# Mutating a nanobody against an Entamoeba C2 domain-containing protein

The target is a C2 domain-containing protein from Entamoeba.

Target sequence: MKISVRLGEAQFEKSTKLTLNLSEVQICQGRFIIVQCGDQKFQSSTEKTSTPQFSDCFSINIVPSQRPMILFEYYETFIVKSSVYKAFVIIETNHLSYNKDVSQWIEFSNGGRLFVTLRLCN

Starting nanobody, numbered sequentially along the chain: EVQLVESGGGLVQTGGSLRLSCTASGSNFRIFGRGWYRQVPGTQYELVAGINIFGNKFYEDSVKGRFTISRDNAKNTLYLQMNSLKPEDTGMYYCAGWVLRIRKYSWGQGTQVTVSS

Here is the predicted structure of the unmutated complex.
């Protein structure tokens, strides 16, 4: 049994990190989402704008009686340093009905929003 | 209501160590996805270190190798071990965590860390 997770439109605030070290002036080059459930991890495409249109679709394997929590993590990328974790949201799946799409805007801890569609299926 | 209480801040010399603690309390809530944030006066809040609900840890690049995040789930306590401290680590350190039932981030009151040269 699986939970299908389809990513859609997102809205993130533009971010600029100003540092006192001029070599560290950083402008966000891209944004991506990590979707995690237990040990299962999925990474979206990296999108350049603050209002991206994701089209990624992930399949999470579950035990038929299981209704797990799903973690969404928001990352920003930069030219000369590691990707930076910015925000997250956790959603419960206990409301999913078999073979029925549930679509919703989810709100990250920083106020960013992502449209997701979940489906409990075989 | 969920309460986060930080402790362990203080004044320390460059090269010294501090261990921050953050204890979560409150009826009928659990904190998920915990992290330490810092604010240098006149700057934005920055995530220093965090643990997600599945136990994955992450660190800001400037603290990697020097800071270690950990948790004790039985005590609802999050720790930040801060080694090899530098003056640029000076700031107010906040513990924060996700409260699933209300879908909001809960913040502590902060603990001051001051690193003298």
């Amino acid at each position: 049994m699986k939970i299908s997770v389809r990513l859609g439109e997102a809205q993130f605030e533009k971010s600029t990190k100003l540092t006192l070290n001029l070599s560290e002036v950083q402008i966000c080059q891209g944004r991506f989402i990590i979707v995690q459930c237990g040990d299962q991890k999925f990474q979206s495409s990296t999108e350049k704008t603050s209002t991206p249109q994701f089209s990624d679709c992930f399949s999470i394997n579950i035990v038929p009686s299981q209704r797990p929590m799903i973690l969404f993590e928001y990352y920003e990328t930069f030219i000369v340093k590691s990707s930076v974790y910015k925000a997250f949201v956790i959603i419960e799946t206990n409301h999913l009905s078999y073979n029925k799409d549930v679509s919703q805007w989810i709100e990250f801890s920083n106020g960013g929003r992502l449209f997701v569609t979940l489906r409990l299926c075989n | 209501e969920v309460q986060l209480v930080e402790s362990g801040g203080g004044l320390v010399q460059t090269g010294g160590s501090l261990r921050l603690s953050c204890t979560a309390s409150g009826s009928n809530f659990r904190i998920f996805g915990r992290g330490w944030y810092r604010q240098v006066p006149g700057t934005q809040y920055e995530l220093v270190a965090g643990i997600n609900i599945f136990g994955n840890k992450f660190y800001e690049d400037s603290v990697k190798g020097r800071f270690t995040i950990s948790r004790d789930n039985a005590k609802n306590t999050l720790y930040l071990q801060m080694n090899s401290l530098k003056p640029e680590d000076t700031g107010m350190y906040y513990c924060a965590g996700w409260v699933l039932r209300i879908r909001k981030y809960s913040w502590g009151q902060g603990t001051q860390v001051t690193v003298s040269s």

All structures and outcomes here are a model's predictions, plausible but never checked by experiment.

## Gly33Asn/Asn56Leu

In the binder, Gly33 of CDR1 only grazes target Phe88, while Asn56 of CDR2 hydrogen-bonds to target Gln36. With both mutated, predicted affinity is higher, and this variant becomes the baseline.

The pose shifts. Asn33 packs against Phe88, while Leu56 loses the hydrogen bond and just brushes target Gln36 and Lys41. Adding a side chain beside Phe88 may help, but neither mutation can be credited alone.

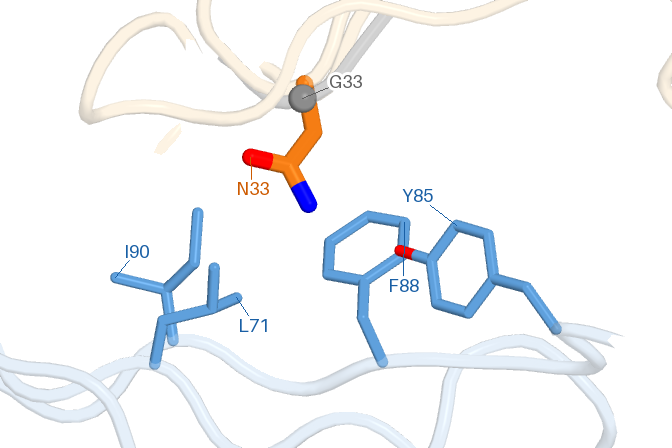
Gly33Asn near target Leu71, Tyr85, Phe88 and Ile90, with the old residue gray, the new one orange and the target's residues blue. The close-ups each come from a single predicted structure, whose polar contacts are dashed; the text counts only contacts that most of the models share.

## Phe54Leu

Binder Phe54, in CDR2, lies against target Gln36, Cys37, Gly38 and Leu71. Computed binding goes down sharply with leucine, so the baseline stays.

The model cannot place this variant reliably, leaving no new contacts to interpret. Glycine has no side chain, so Gly38 may offer a flat patch of backbone that suits a ring better than a branched chain.

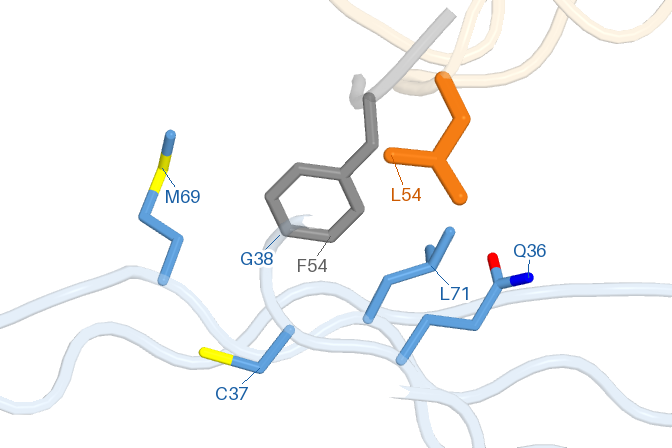
Phe54Leu with target Gln36, Cys37, Gly38, Met69 and Leu71.

## Asn52Met

The binder's Asn52, also in CDR2, hydrogen-bonds to target Gln36 and rests on Leu71. The methionine variant is inferior by the score and is dropped.

Its pose is uncertain. Methionine is longer and cannot reproduce an amide's hydrogen bonding, which probably outweighs any extra hydrophobic contact.

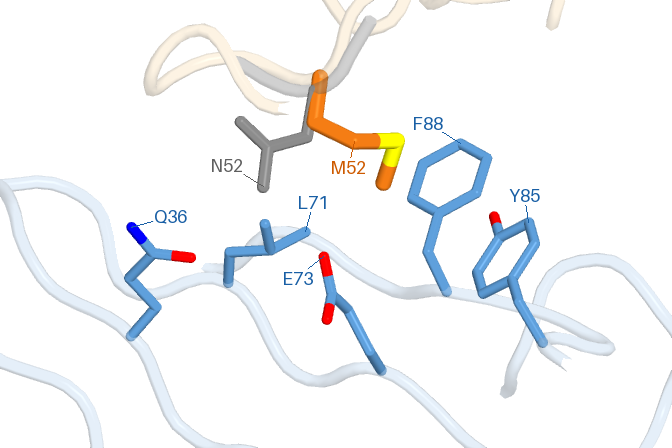
Asn52Met with target Gln36, Leu71, Glu73, Tyr85 and Phe88.

## Phe54Glu

Glutamate replaces the binder ring that covers target Gln36, Cys37, Gly38 and Leu71. Predicted affinity is much lower, and Phe54 remains.

No dependable pose emerges. Besides removing the ring, the mutation would put a negative charge against Leu71, where shedding its water is likely to be costly.

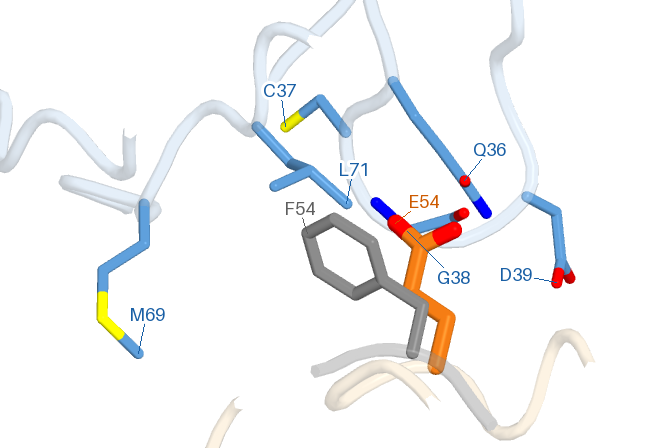
Phe54Glu laid onto the baseline's pose, with target Gln36, Cys37, Gly38, Asp39, Met69 and Leu71.

## Leu100Lys

Binder Leu100, in CDR3, packs against target Ile90 and Glu92. With lysine here, computed binding goes down steeply, and the baseline is unchanged.

The model settles on no clear arrangement. A salt bridge to Glu92 looks tempting on paper, but the result suggests that hydrophobic cover for Ile90 matters more.

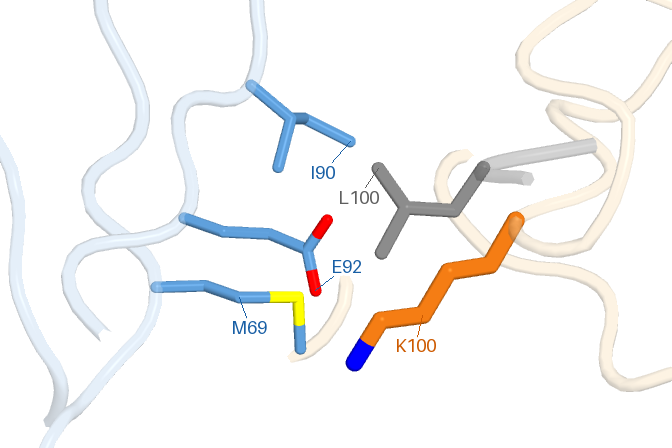
Leu100Lys laid onto the baseline's pose, with target Met69, Ile90 and Glu92.

## Phe54Ile

Isoleucine takes the place of binder Phe54, which touches target Gln36, Cys37, Gly38 and Leu71. This variant is far inferior by the score and is set aside.

Its placement is unreliable. Isoleucine is strongly hydrophobic, like leucine, so the position seems to need reach or shape as well.

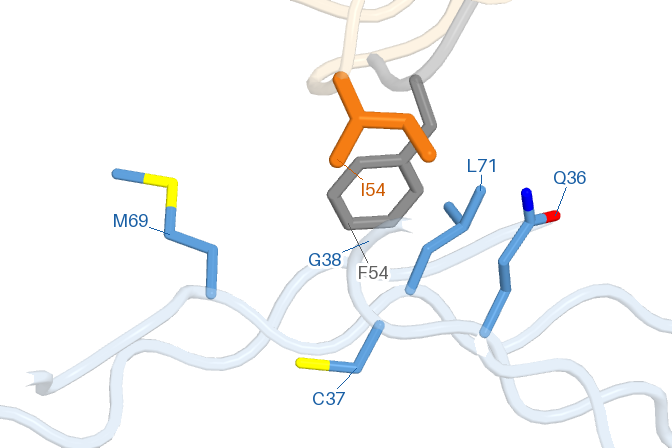
Phe54Ile with target Gln36, Cys37, Gly38, Met69 and Leu71.

## Asn52Met/Tyr105Leu

This pair alters binder Asn52, which bonds to target Gln36 and touches Leu71, and CDR3's Tyr105, which leans on target Phe88. Predicted affinity is lower, and neither mutation is kept.

The pose is again in doubt. Asn52Met is already unfavorable alone, so the variant says little about Leu105, except that it does not rescue the loss.

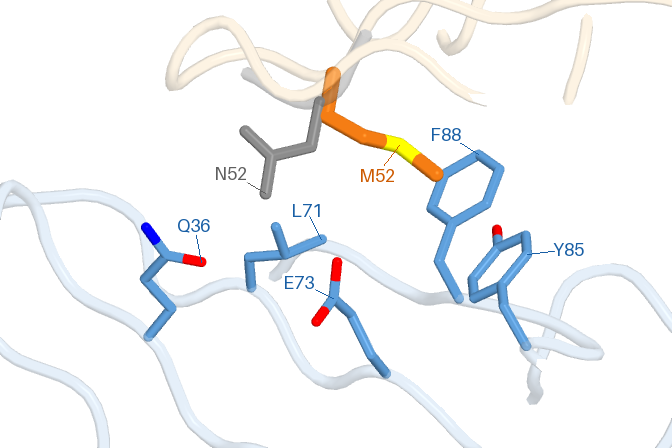
Asn52Met in the double mutant, with target Gln36, Leu71, Glu73, Tyr85 and Phe88.

## Tyr105Gln

Binder Tyr105, in contact with target Phe88, now changes by itself. Computed binding goes up, and Gln105 joins Asn33 and Leu56 in the baseline.

Glutamine still packs against Phe88, so this contact does not appear to need an aromatic partner. The contacts do not explain the gain itself.

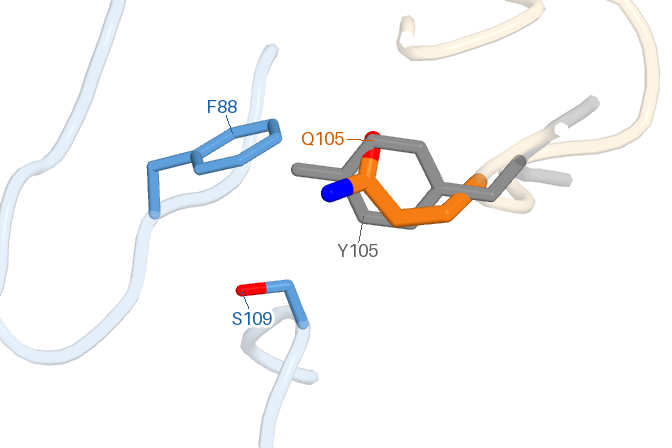
Tyr105Gln with target Phe88 and Ser109.

## Phe54Gln/Leu56Phe

Binder Phe54 sits on target Gln36, Cys37, Gly38 and Leu71, whereas Leu56 scarcely reaches Gln36. Mutating both makes predicted affinity far lower, so the baseline holds.

There is no trustworthy pose. Losing Phe54 is the likelier cause, given the single mutations there, although the two effects cannot be separated. A ring at position 56 does not compensate.

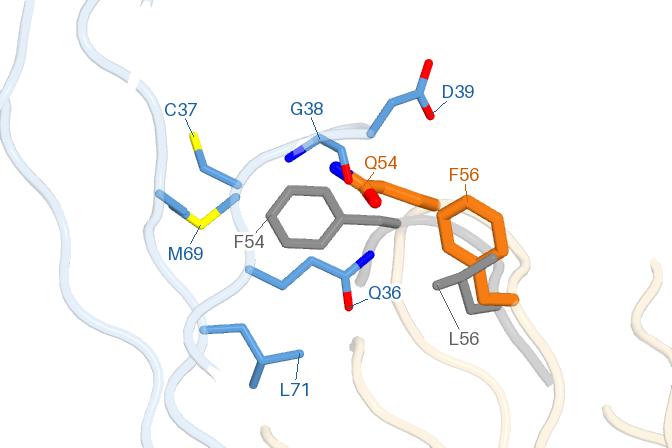
Phe54Gln/Leu56Phe laid onto the baseline's pose, with target Gln36, Cys37, Gly38, Asp39, Met69 and Leu71.

## Phe54Val

Valine is substituted for binder Phe54, the partner of target Gln36, Cys37, Gly38 and Leu71. By the score the result is greatly inferior, and it is discarded.

The model finds no convincing fit. Valine is probably too short to span the surface from Gly38 to Leu71.

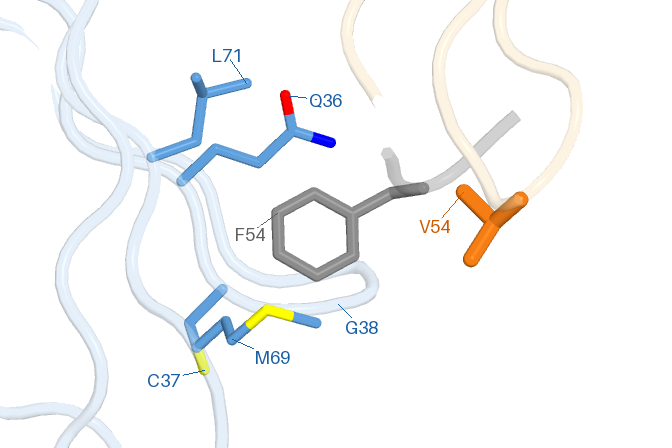
Phe54Val laid onto the baseline's pose, with target Gln36, Cys37, Gly38, Met69 and Leu71.

## Phe54Leu with Gln105 present

Leucine again replaces binder Phe54 over target Gln36, Cys37, Gly38 and Leu71, now in the baseline carrying Gln105. Computed binding goes down a long way, and phenylalanine stays.

The pose is unresolved, as before. The same result in both backgrounds suggests that the preference for the ring does not depend on position 105.

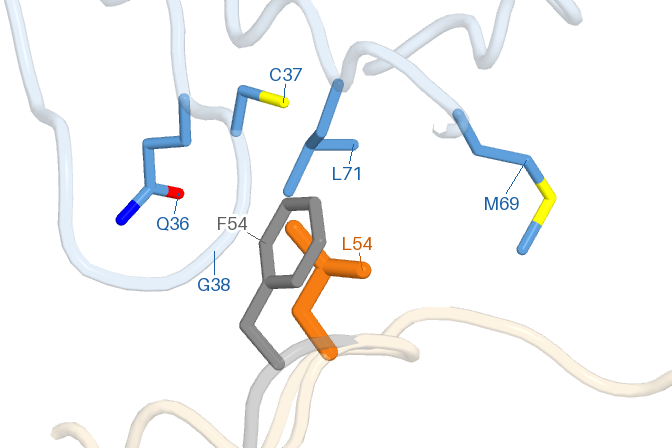
Phe54Leu in the Gln105 background, with target Gln36, Cys37, Gly38, Met69 and Leu71.

## Asn52Asp

Binder Asn52, hydrogen-bonded to target Gln36 and packed against Leu71, trades its amide for a carboxylate. Predicted affinity is much lower, and the mutation is rejected.

No reliable pose is found. Aspartate has nearly the same shape, but it cannot donate a side-chain hydrogen bond and may repel the nearby target Glu73. Together with the methionine result, this points to a need for a small, neutral, polar residue.

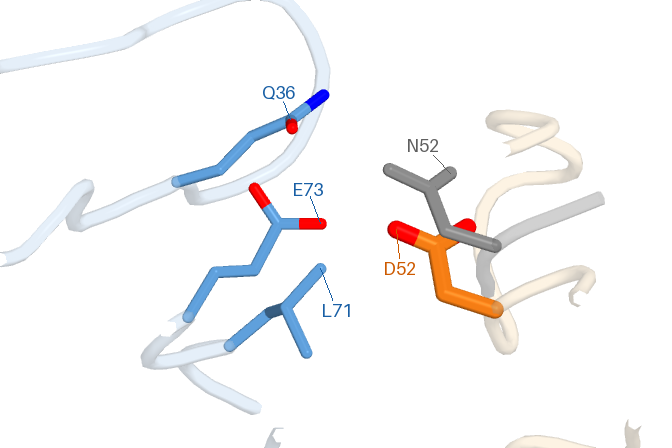
Asn52Asp with target Gln36, Leu71 and Glu73.

## Leu56Glu

Binder Leu56 makes only glancing contact with target Gln36. The glutamate variant is superior by the score and becomes the baseline.

Glu56 hydrogen-bonds to Gln36, as the starting asparagine did, and adds a salt bridge with target Lys41. These polar partners probably account for the gain. Unlike position 52, this site offers an acid a positive charge to pair with.

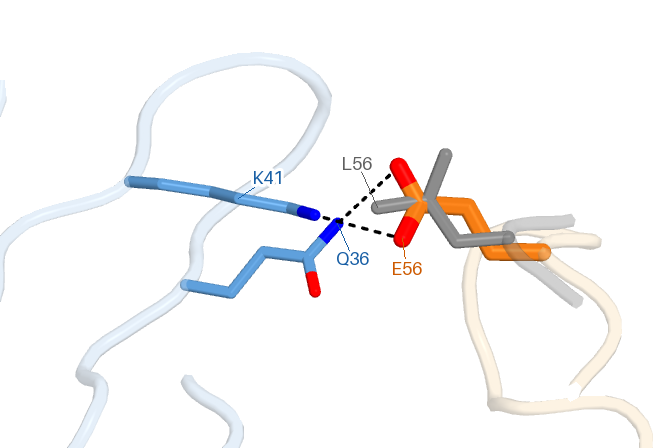
Leu56Glu with target Gln36 and Lys41.

## Glu56Asp

This mutation shortens binder Glu56, which bonds to target Gln36 and pairs with Lys41, by one carbon. Computed binding is essentially unchanged, and the baseline retains glutamate.

Asp56 makes both of the same interactions. The carboxylate seems to matter more than its exact reach, perhaps because the flexible lysine can adjust.

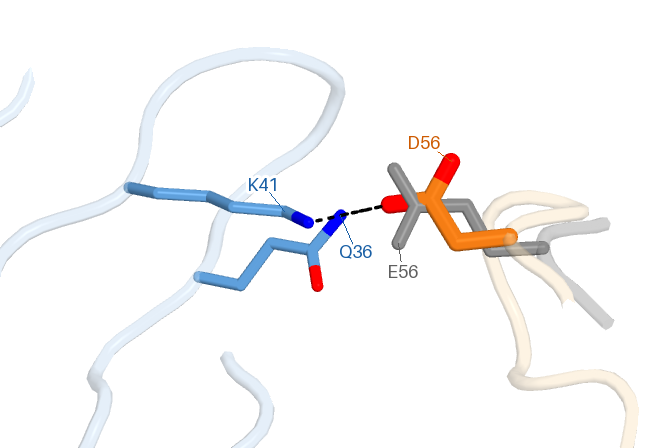
Glu56Asp with target Gln36 and Lys41.

## Phe54Met/Leu100Ile

In the baseline, binder Phe54 contacts target Gln36, Cys37, Gly38 and Leu71, and binder Leu100 contacts target Met69, Ile90 and Glu92. Predicted affinity is lower for the double mutant, which is not carried forward.

Ile100 keeps leucine's partners, while Met54 holds Gln36 and Gly38 but loses Cys37 and Leu71. Elsewhere, binder Ile53 comes away from target Ile90. Binder Asn52 gains a hydrogen bond to target Glu73, but binder Glu56 now lies close to that same negative charge. Poorer packing at position 54 is a plausible cause, though Ile100 may contribute.

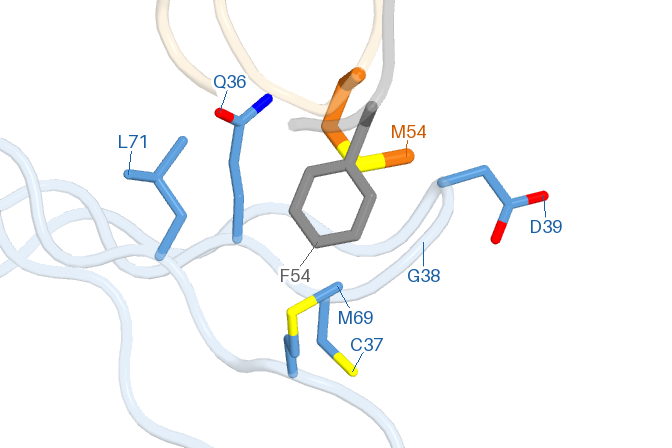
Phe54Met in the double mutant, with target Gln36, Cys37, Gly38, Asp39, Met69 and Leu71.

## Phe58His

Binder Phe58, in CDR2, packs against target Tyr85. With histidine, computed binding goes up, and the variant becomes the baseline.

His58 preserves the Tyr85 contact and adds a hydrogen bond to target Glu73. The likely advantage is that its ring supplies both a flat packing face and a nitrogen that can donate a hydrogen bond.

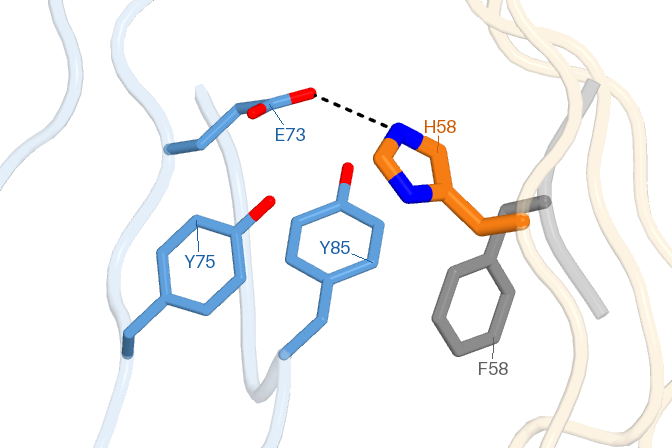
Phe58His with target Glu73, Tyr75 and Tyr85.

## The final design

The best design overall carries Gly33Asn/Asn56Glu/Phe58His/Tyr105Gln. Its predicted affinity is far higher than that of the starting nanobody, and its interface is modelled with confidence.

Final sequence: EVQLVESGGGLVQTGGSLRLSCTASGSNFRIFNRGWYRQVPGTQYELVAGINIFGEKHYEDSVKGRFTISRDNAKNTLYLQMNSLKPEDTGMYYCAGWVLRIRKQSWGQGTQVTVSS

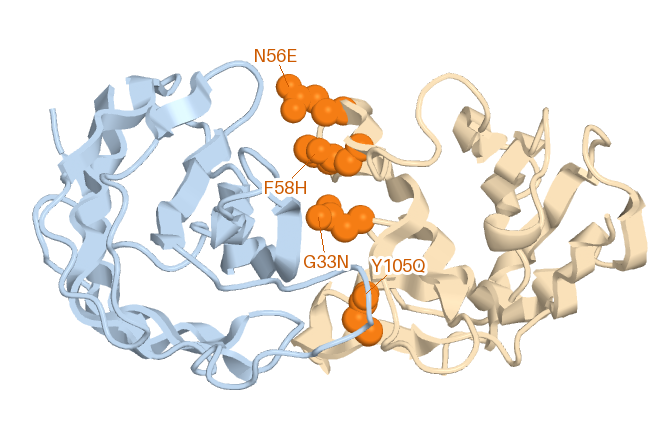
The whole final complex, with the target pale blue, the binder pale orange and the side chains that differ from the start as orange spheres.

## What this target wants from a binder

The predictions favor hydrophobic cover for the target's strand residues Met69, Leu71, Phe88 and Ile90. Binder Phe54 reaches from Leu71 to Gln36, Cys37 and Gly38, and every variant lacking it is inferior by the score, although no other aromatic was tried. Binder Leu100 covers Met69 and Ile90. The binder's Phe32, Ile53 and Trp98 add packing on this surface, and its framework Leu47 meets target Tyr85, but these were never mutated.

Around that core, the predictions favor well-matched polar side chains on the binder: a neutral amide at 52 for target Gln36, either acid at 56 for Gln36 and Lys41, and histidine at 58 for Glu73 and Tyr85. Beside target Phe88, glutamine is preferred to tyrosine at 105, while the support for Asn33 comes only from a double mutant.

The changes to avoid, on these predictions, are aliphatic or polar replacements for Phe54, methionine or aspartate at 52, and lysine at 100. Added charge appears to help at position 56, where it finds a partner, and to hurt where it displaces hydrophobic packing or approaches a like charge.